# Shaping a nanobody against a Campylobacterales nucleotidyltransferase

A lone tryptophan sits on a helix of this Campylobacterales nucleotidyltransferase, close to a cluster of isoleucines. That greasy patch was the setting for a series of substitutions in a 119-residue nanobody. All structures and binding outcomes here were computed, and none was measured.

Target: MNNQILEKLKQLKPRIKNEGFELIGVFGSFARNEEKPTSDIDILYQIKDTKEYLKKYSGWNSITHIIEIKELLKKELNRNIDFVDKSSLDSIASKYIKKDLIYV

Starting nanobody: QVQLQESGGGLVQAGGSLRLSCAASGSTGSVHFMGWYRQAPGKLRELVAAIHIFGGTKYADSVKGRFTISRDNAKNTVYLQMNSLKAEDTAVYYCNAFSLYGGVFNEYWGQGTQVTVSS

Structure prediction before any mutation:
Amino acid sequence: MNNQILEKLKQLKPRIKNEGFELIGVFGSFARNEEKPTSDIDILYQIKDTKEYLKKYSGWNSITHIIEIKELLKKELNRNIDFVDKSSLDSIASKYIKKDLIYV
Amino acid sequence: QVQLQESGGGLVQAGGSLRLSCAASGSTGSVHFMGWYRQAPGKLRELVAAIHIFGGTKYADSVKGRFTISRDNAKNTVYLQMNSLKAEDTAVYYCNAFSLYGGVFNEYWGQGTQVTVSS
């Protein structure tokens, strides 16, 4: 995986955590060194306290907020982003992602 | 568990119109957001228009006044009416949806439909 992308993600991690999203790591083609020039960056995140998050960002606001975070990541990395909630994964997907995961 | 199917793309002359459709199927009860992104060759994917289940909308500045998003909640289908099309609107258009259930975000994408605007 390109160390510049990993270093940028590490730099962004505290800012994104202040917004309620904890970056966990990178997976997929970037983590396997199989990325093409058009490849998306697959980023795994979690929300530590979902109930508290949804009190602050409810309905449309929560969706607008996650879109803004994805746009920030896209701009900073100059790549399309797949921004995946750890809690959305079934057990099979989770096993495959953990195999390749590079932690931020 | 949510599938998105786009239709309505194609070739159109500048100044013309197209209407895109995206039908959602599967476990759609928690889909709060549907919208359209587009990606032109050599560019990053950008939000075009989005609609919330209660009718709130958002548009990219480049399409305001020309494009209209609407939603048929009974059919779980969103539409993008594209008028006064320009060459710069040429792109693959992707349907996008967010499901929020139990505080967990799930994001879904369609396969994309090509829109080509010729001069």

Residues are numbered sequentially along each chain, with no antibody numbering scheme. At the start, the nanobody's Phe33 (CDR1) and His52 (CDR2) leaned on the target's Trp60, while Phe98 and Phe105 (CDR3) met at the target's Ile66. The nanobody's framework held on around the target's Asn80.

## Step 1: G103S and F105Y

With these CDR3 substitutions, the predicted interaction with the target was weakened. Ser103 settled against the target's Thr50, which glycine had only brushed. Tyr105 gained a hydrogen bond to the target's Ser62 and contact with Ile63, but lost Tyr53. Either substitution could have been responsible, and neither was kept.

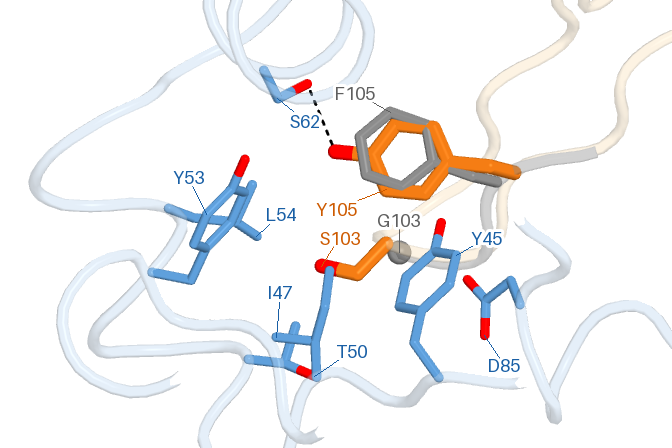
F105Y and G103S near the target's Ile47, Thr50, Tyr53 and Ser62, with old side chains gray, new ones orange and target residues blue. Dashes in these pictures mark polar contacts in a single prediction; the text follows the consensus of the predictions, so the two can differ.

## Step 2: H52D

The H52D variant was predicted to perform far worse than the best design so far, still the starting nanobody. His52 had rested on the target's Trp60, and with aspartate no reliable binding pose emerged. In this setting, a short, charged side chain may have been a poor replacement for a ring.

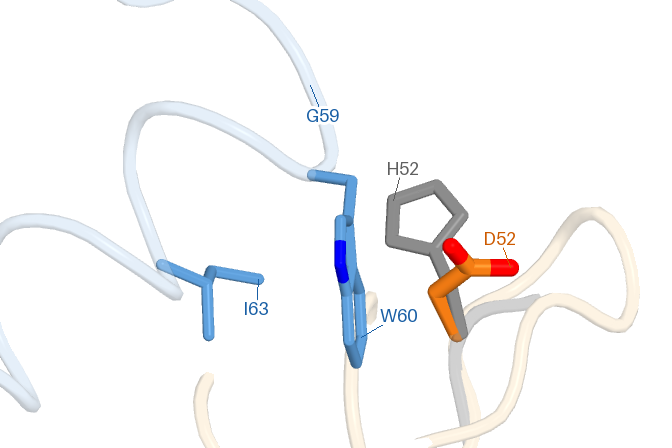
H52D, laid onto the earlier design's pose, beside the target's Gly59, Trp60 and Ile63.

## Step 3: I51Y, V104K and F105I

The predicted effect on affinity was severely detrimental, and the complex could not be modelled with confidence. Ile51 in CDR2 had grazed the target's Trp60, Val104 had lain against Ser87 and Ser88, and Phe105 had filled the space among Ile47, Tyr53, Ser62 and Ile66. Losing that ring was a plausible cause, though it was not isolated.

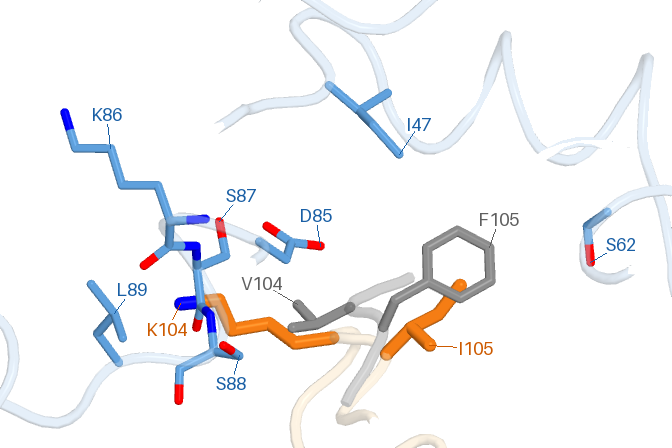
F105I and V104K, laid onto the earlier pose, near the target's Ile47, Ser62, Asp85, Ser87 and Ser88.

## Step 4: F33K and G103I

This variant's predicted affinity came out far behind the best design so far, again without a trustworthy pose. Phe33 had covered the target's Trp60, Ile63 and Ile67, a hydrophobic surface that would poorly accommodate lysine's charge. Isoleucine also added bulk where Gly103 had skimmed the target's Thr50 and Leu54.

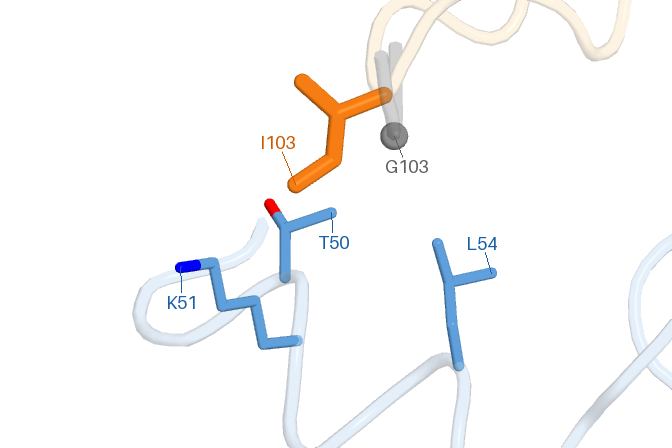
G103I, laid onto the earlier pose, beside the target's Thr50, Lys51 and Leu54.

## Step 5: V104G

Predicted binding strength for V104G was higher than for the best design so far, and the substitution was carried forward. Valine had pressed on the target's Ser87 and Ser88, whereas glycine only brushed them and Asp85. Less contact hardly explains a gain, but glycine may have relieved crowding or let CDR3 bend more comfortably.

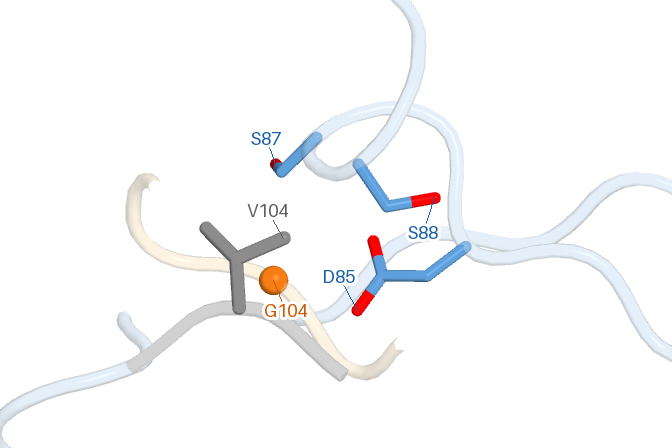
V104G beside the target's Asp85, Ser87 and Ser88.

## Step 6: G56N and F105Y

With this pair, the best design so far remained by far the better predicted binder. Position 56 in CDR2 only grazed the target's Trp60, before and after. Tyr105 hydrogen-bonded to the target's Ser62 and reached Ile63, but gave up Ile47 and Tyr53. Its ring may have been less well seated here.

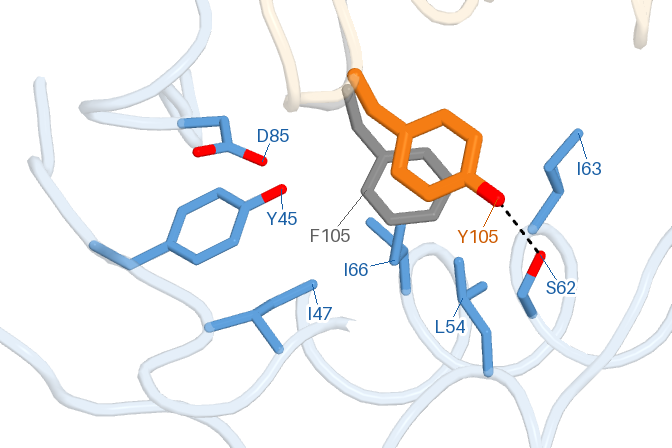
F105Y among the target's Ile47, Leu54, Ser62, Ile63, Ile66 and Asp85.

## Step 7: I51K and G103R

In this variant, the predicted interaction was greatly weakened, leaving no dependable pose. Ile51 had made only glancing contact with the target's Trp60, as had Gly103 with Thr50 and Ser87. Such light contacts explain little, though long, charged side chains might have disturbed the loops themselves.

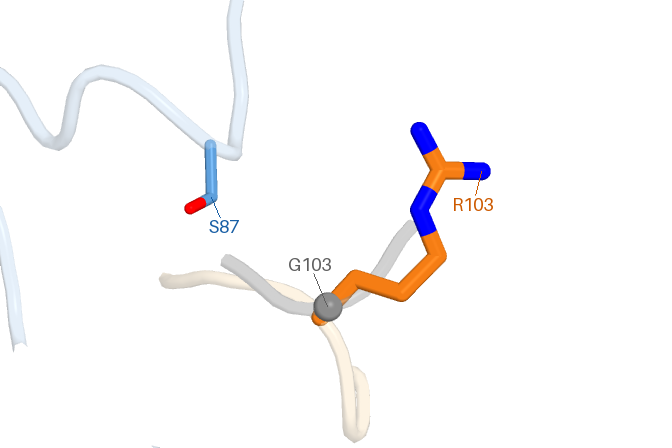
G103R near the target's Ser87.

## Step 8: H52D, G56N and L100F

This trio was predicted to perform better than the best design so far, and all three were kept. Asp52 maintained contact with the target's Trp60, and Asn56 now packed against it too. In CDR3, Phe100 touched the target's Thr50 where leucine had touched Leu54, while Phe105 traded the target's Tyr53 for Ile63.

H52D alone had fared very badly in step 2, so its effect evidently depended on the surrounding sequence. Asn56 may have helped cover the tryptophan, but no single substitution can take the credit.

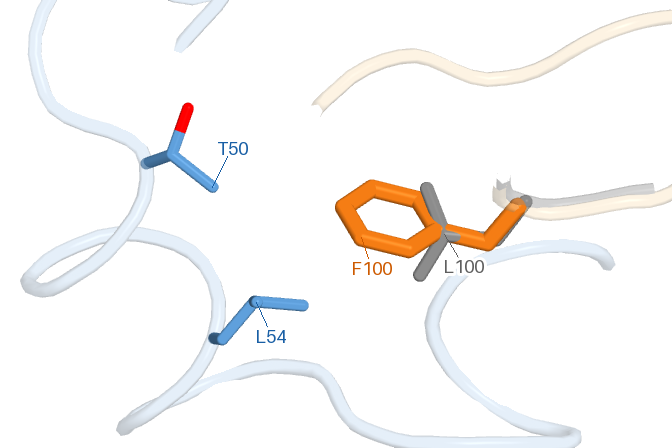
L100F beside the target's Thr50 and Leu54.

## Step 9: F33Y, G104A and F105L

The expected effect on affinity was strongly detrimental. Tyr33 retained phenylalanine's contacts, and Ala104 restored packing on the target's Ser87 and Ser88. Leu105 kept the target's Ile66 and the backbone hydrogen bond to Asp85, but lost Ile47, Ser62 and Ile63. Leucine was probably too small for that space, although its companions may have contributed.

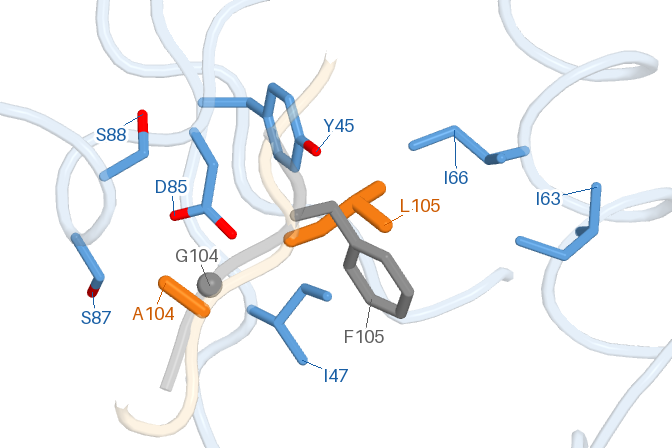
F105L and G104A near the target's Ile47, Ile63, Ile66, Asp85, Ser87 and Ser88.

## Step 10: N106R

The predicted affinity of N106R came out about even with the best design so far, which stayed in place. Like asparagine, arginine at this CDR3 position only skimmed the target's Ser88. Neighboring Phe105 picked up the target's Leu54 and a backbone hydrogen bond to Ser88, to no apparent benefit.

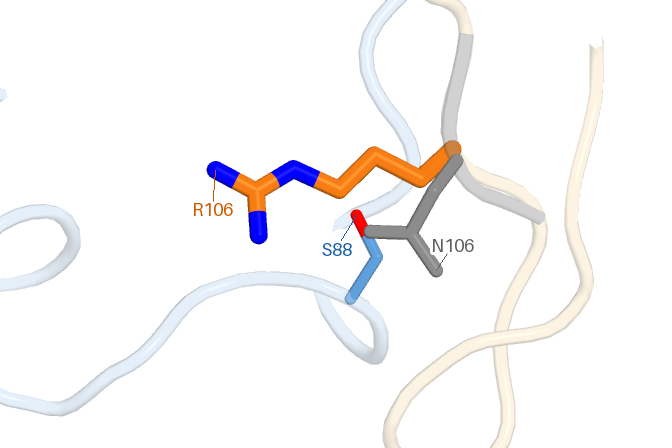
N106R beside the target's Ser88.

## Step 11: F98Y and F105Y

Modelled binding strength was higher than for the best design so far, and both tyrosines were carried forward. Tyr98 kept the target's Ile63, Ile66 and Ile67 and added a hydrogen bond to Lys70. Tyr105 kept its packing, this time including the target's Ile47, and hydrogen-bonded to Ser62.

The hydroxyls seemed to find polar partners without displacing the rings. Since F105Y had also appeared in two losing variants, the gain belongs to this pair in this background.

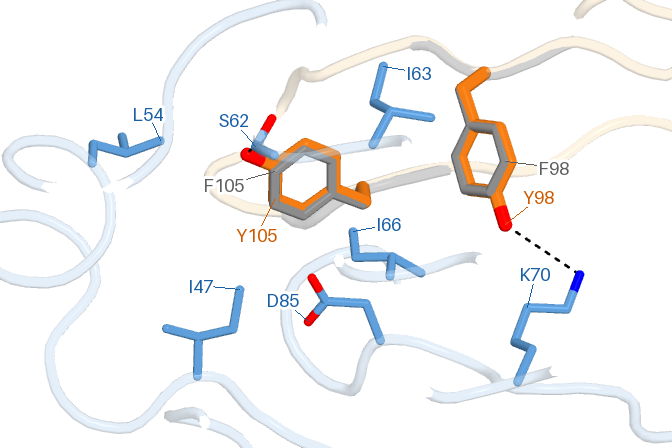
F105Y and F98Y among the target's Ile47, Ser62, Ile63, Ile66 and Lys70.

## Step 12: Y101S, G103D and N106R

This CDR3 variant was predicted to roughly match the best design so far, and was not adopted. Position 101 had no lasting target contact as either residue. Position 103 still only brushed the target's Thr50 and Ser87, and position 106 its Ser88. These peripheral sites appeared to tolerate the new polar side chains.

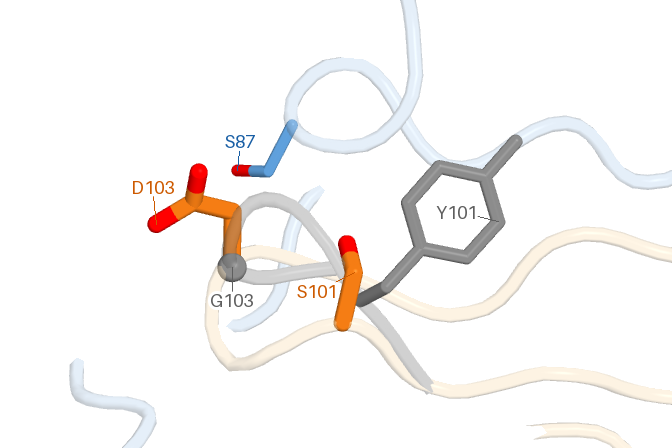
G103D and Y101S near the target's Ser87.

## Step 13: Y98E

In the Y98E variant, the predicted interaction was sharply weakened. Glutamate formed a salt bridge with the target's Lys70 and kept Ile63, but lost Ile66 and Ile67. The nanobody's Phe100 gained contact with the target's Ile47, Tyr53 and Ile63, while Tyr105 lost Ile47 and its hydrogen bond to Ser62. A charge pair apparently could not replace a ring over the isoleucines.

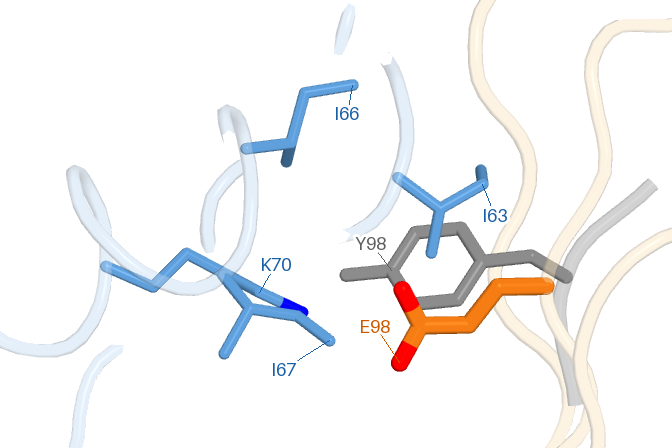
Y98E facing the target's Ile63, Ile66, Ile67 and Lys70.

## Step 14: F33A, K58L and G102D

Against the target, this variant was predicted to perform far worse than the best design so far. Ala33 reached only the target's Ile63, abandoning Trp60 and Ile67. In CDR2, Leu58 kept lysine's contact with Trp60 and added Ile67, while Asp102 in CDR3 lost glycine's faint touch on the target's Ser87. The gap left by Phe33 was the likeliest problem, though it was not tested alone.

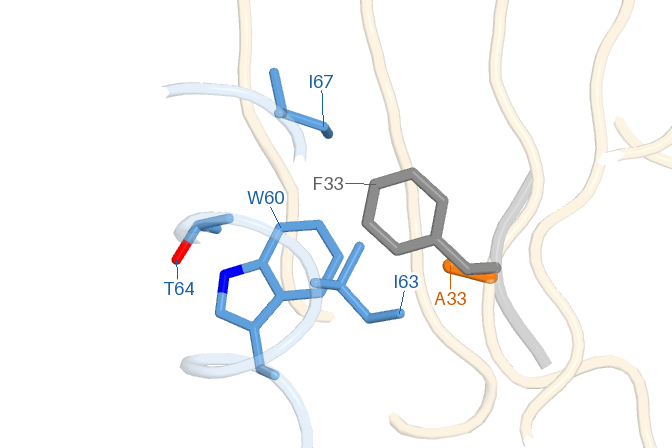
F33A beside the target's Trp60, Ile63, Thr64 and Ile67.

## Step 15: N106R

Tried now alongside the two tyrosines, N106R had no appreciable expected effect on affinity and was left out. Arginine packed on the target's Ser88 and hydrogen-bonded to its backbone, where asparagine had only grazed it. The nanobody's Tyr101 and Tyr105 also engaged Ser88, but Tyr98 lost the target's Ile66, perhaps offsetting those gains.

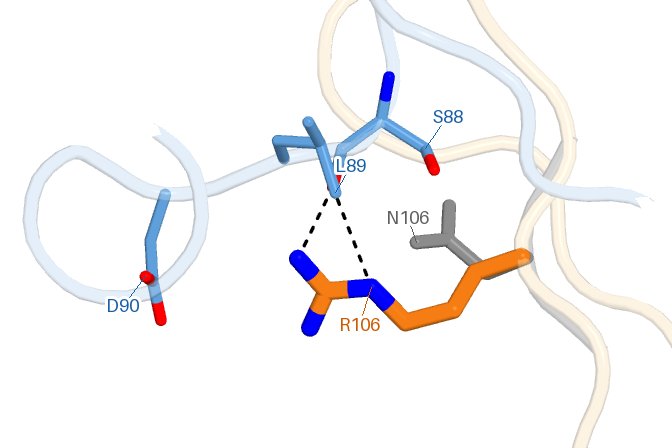
N106R near the target's Ser88, Leu89 and Asp90.

## Step 16: Y98G and G102D

The predicted affinity of this pair came out far behind the best design so far. Gly98 lost tyrosine's hold on the target's isoleucines and Lys70, and Asp102 made no stable contact. The nanobody's Leu47 and Phe100 found new contacts, but Phe33 slipped off the target's Trp60 and Ile67, and Tyr105 off the target's Ile47. As in step 13, the ring at 98 seemed to support its neighbors.

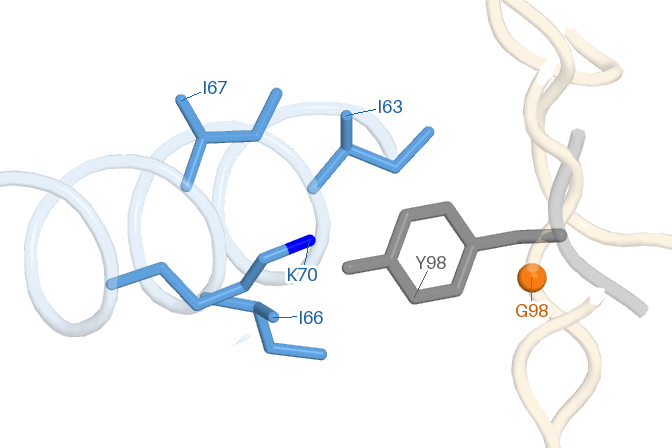
Y98G facing the target's Ile63, Ile66, Ile67 and Lys70.

## What this target wants from a binder

The best design overall came from step 11 and carried H52D, G56N, F98Y, L100F, V104G and F105Y. It was predicted to bind far better than the starting nanobody, with a confidently modelled interface.

Final nanobody: QVQLQESGGGLVQAGGSLRLSCAASGSTGSVHFMGWYRQAPGKLRELVAAIDIFGNTKYADSVKGRFTISRDNAKNTVYLQMNSLKAEDTAVYYCNAYSFYGGGYNEYWGQGTQVTVSS

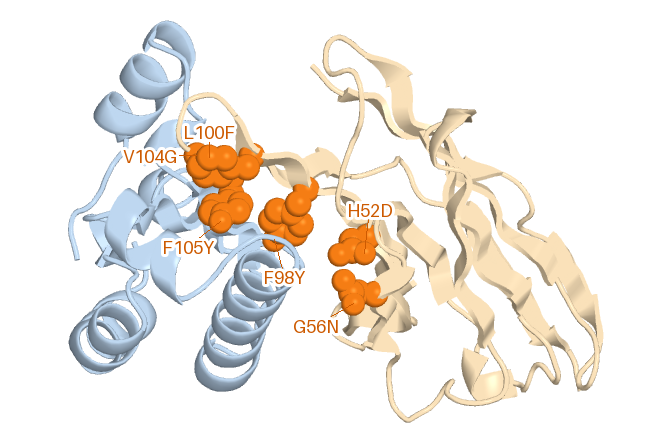
The final complex, with the target pale blue, the nanobody pale orange and side chains that differ from the start as orange spheres.

The predictions favor aromatic rings at nanobody positions 33, 98 and 105. Phe33 covered the target's Trp60, Ile63 and Ile67. Tyr98 and Tyr105 shared Ile63 and Ile66, with hydrogen bonds to the target's Lys70 and Ser62, respectively. Every variant that removed one of these rings fared far worse, though only Y98E did so as a lone substitution.

Around that core, the predictions favor glycine at nanobody position 104, and Asp52 and Asn56 beside the target's Trp60 when introduced together with Phe100. The nanobody's Gln39, Leu44 and Arg45 held the target's Asp40, Lys74 and the loop around Asn80, and its Glu107 paired with Lys70, but none was varied.

Arginine at nanobody position 106 offered no predicted gain. The predictions argue against small or charged replacements for the central rings, even when they promise a salt bridge, and against assuming that a substitution will behave the same way among different neighbors.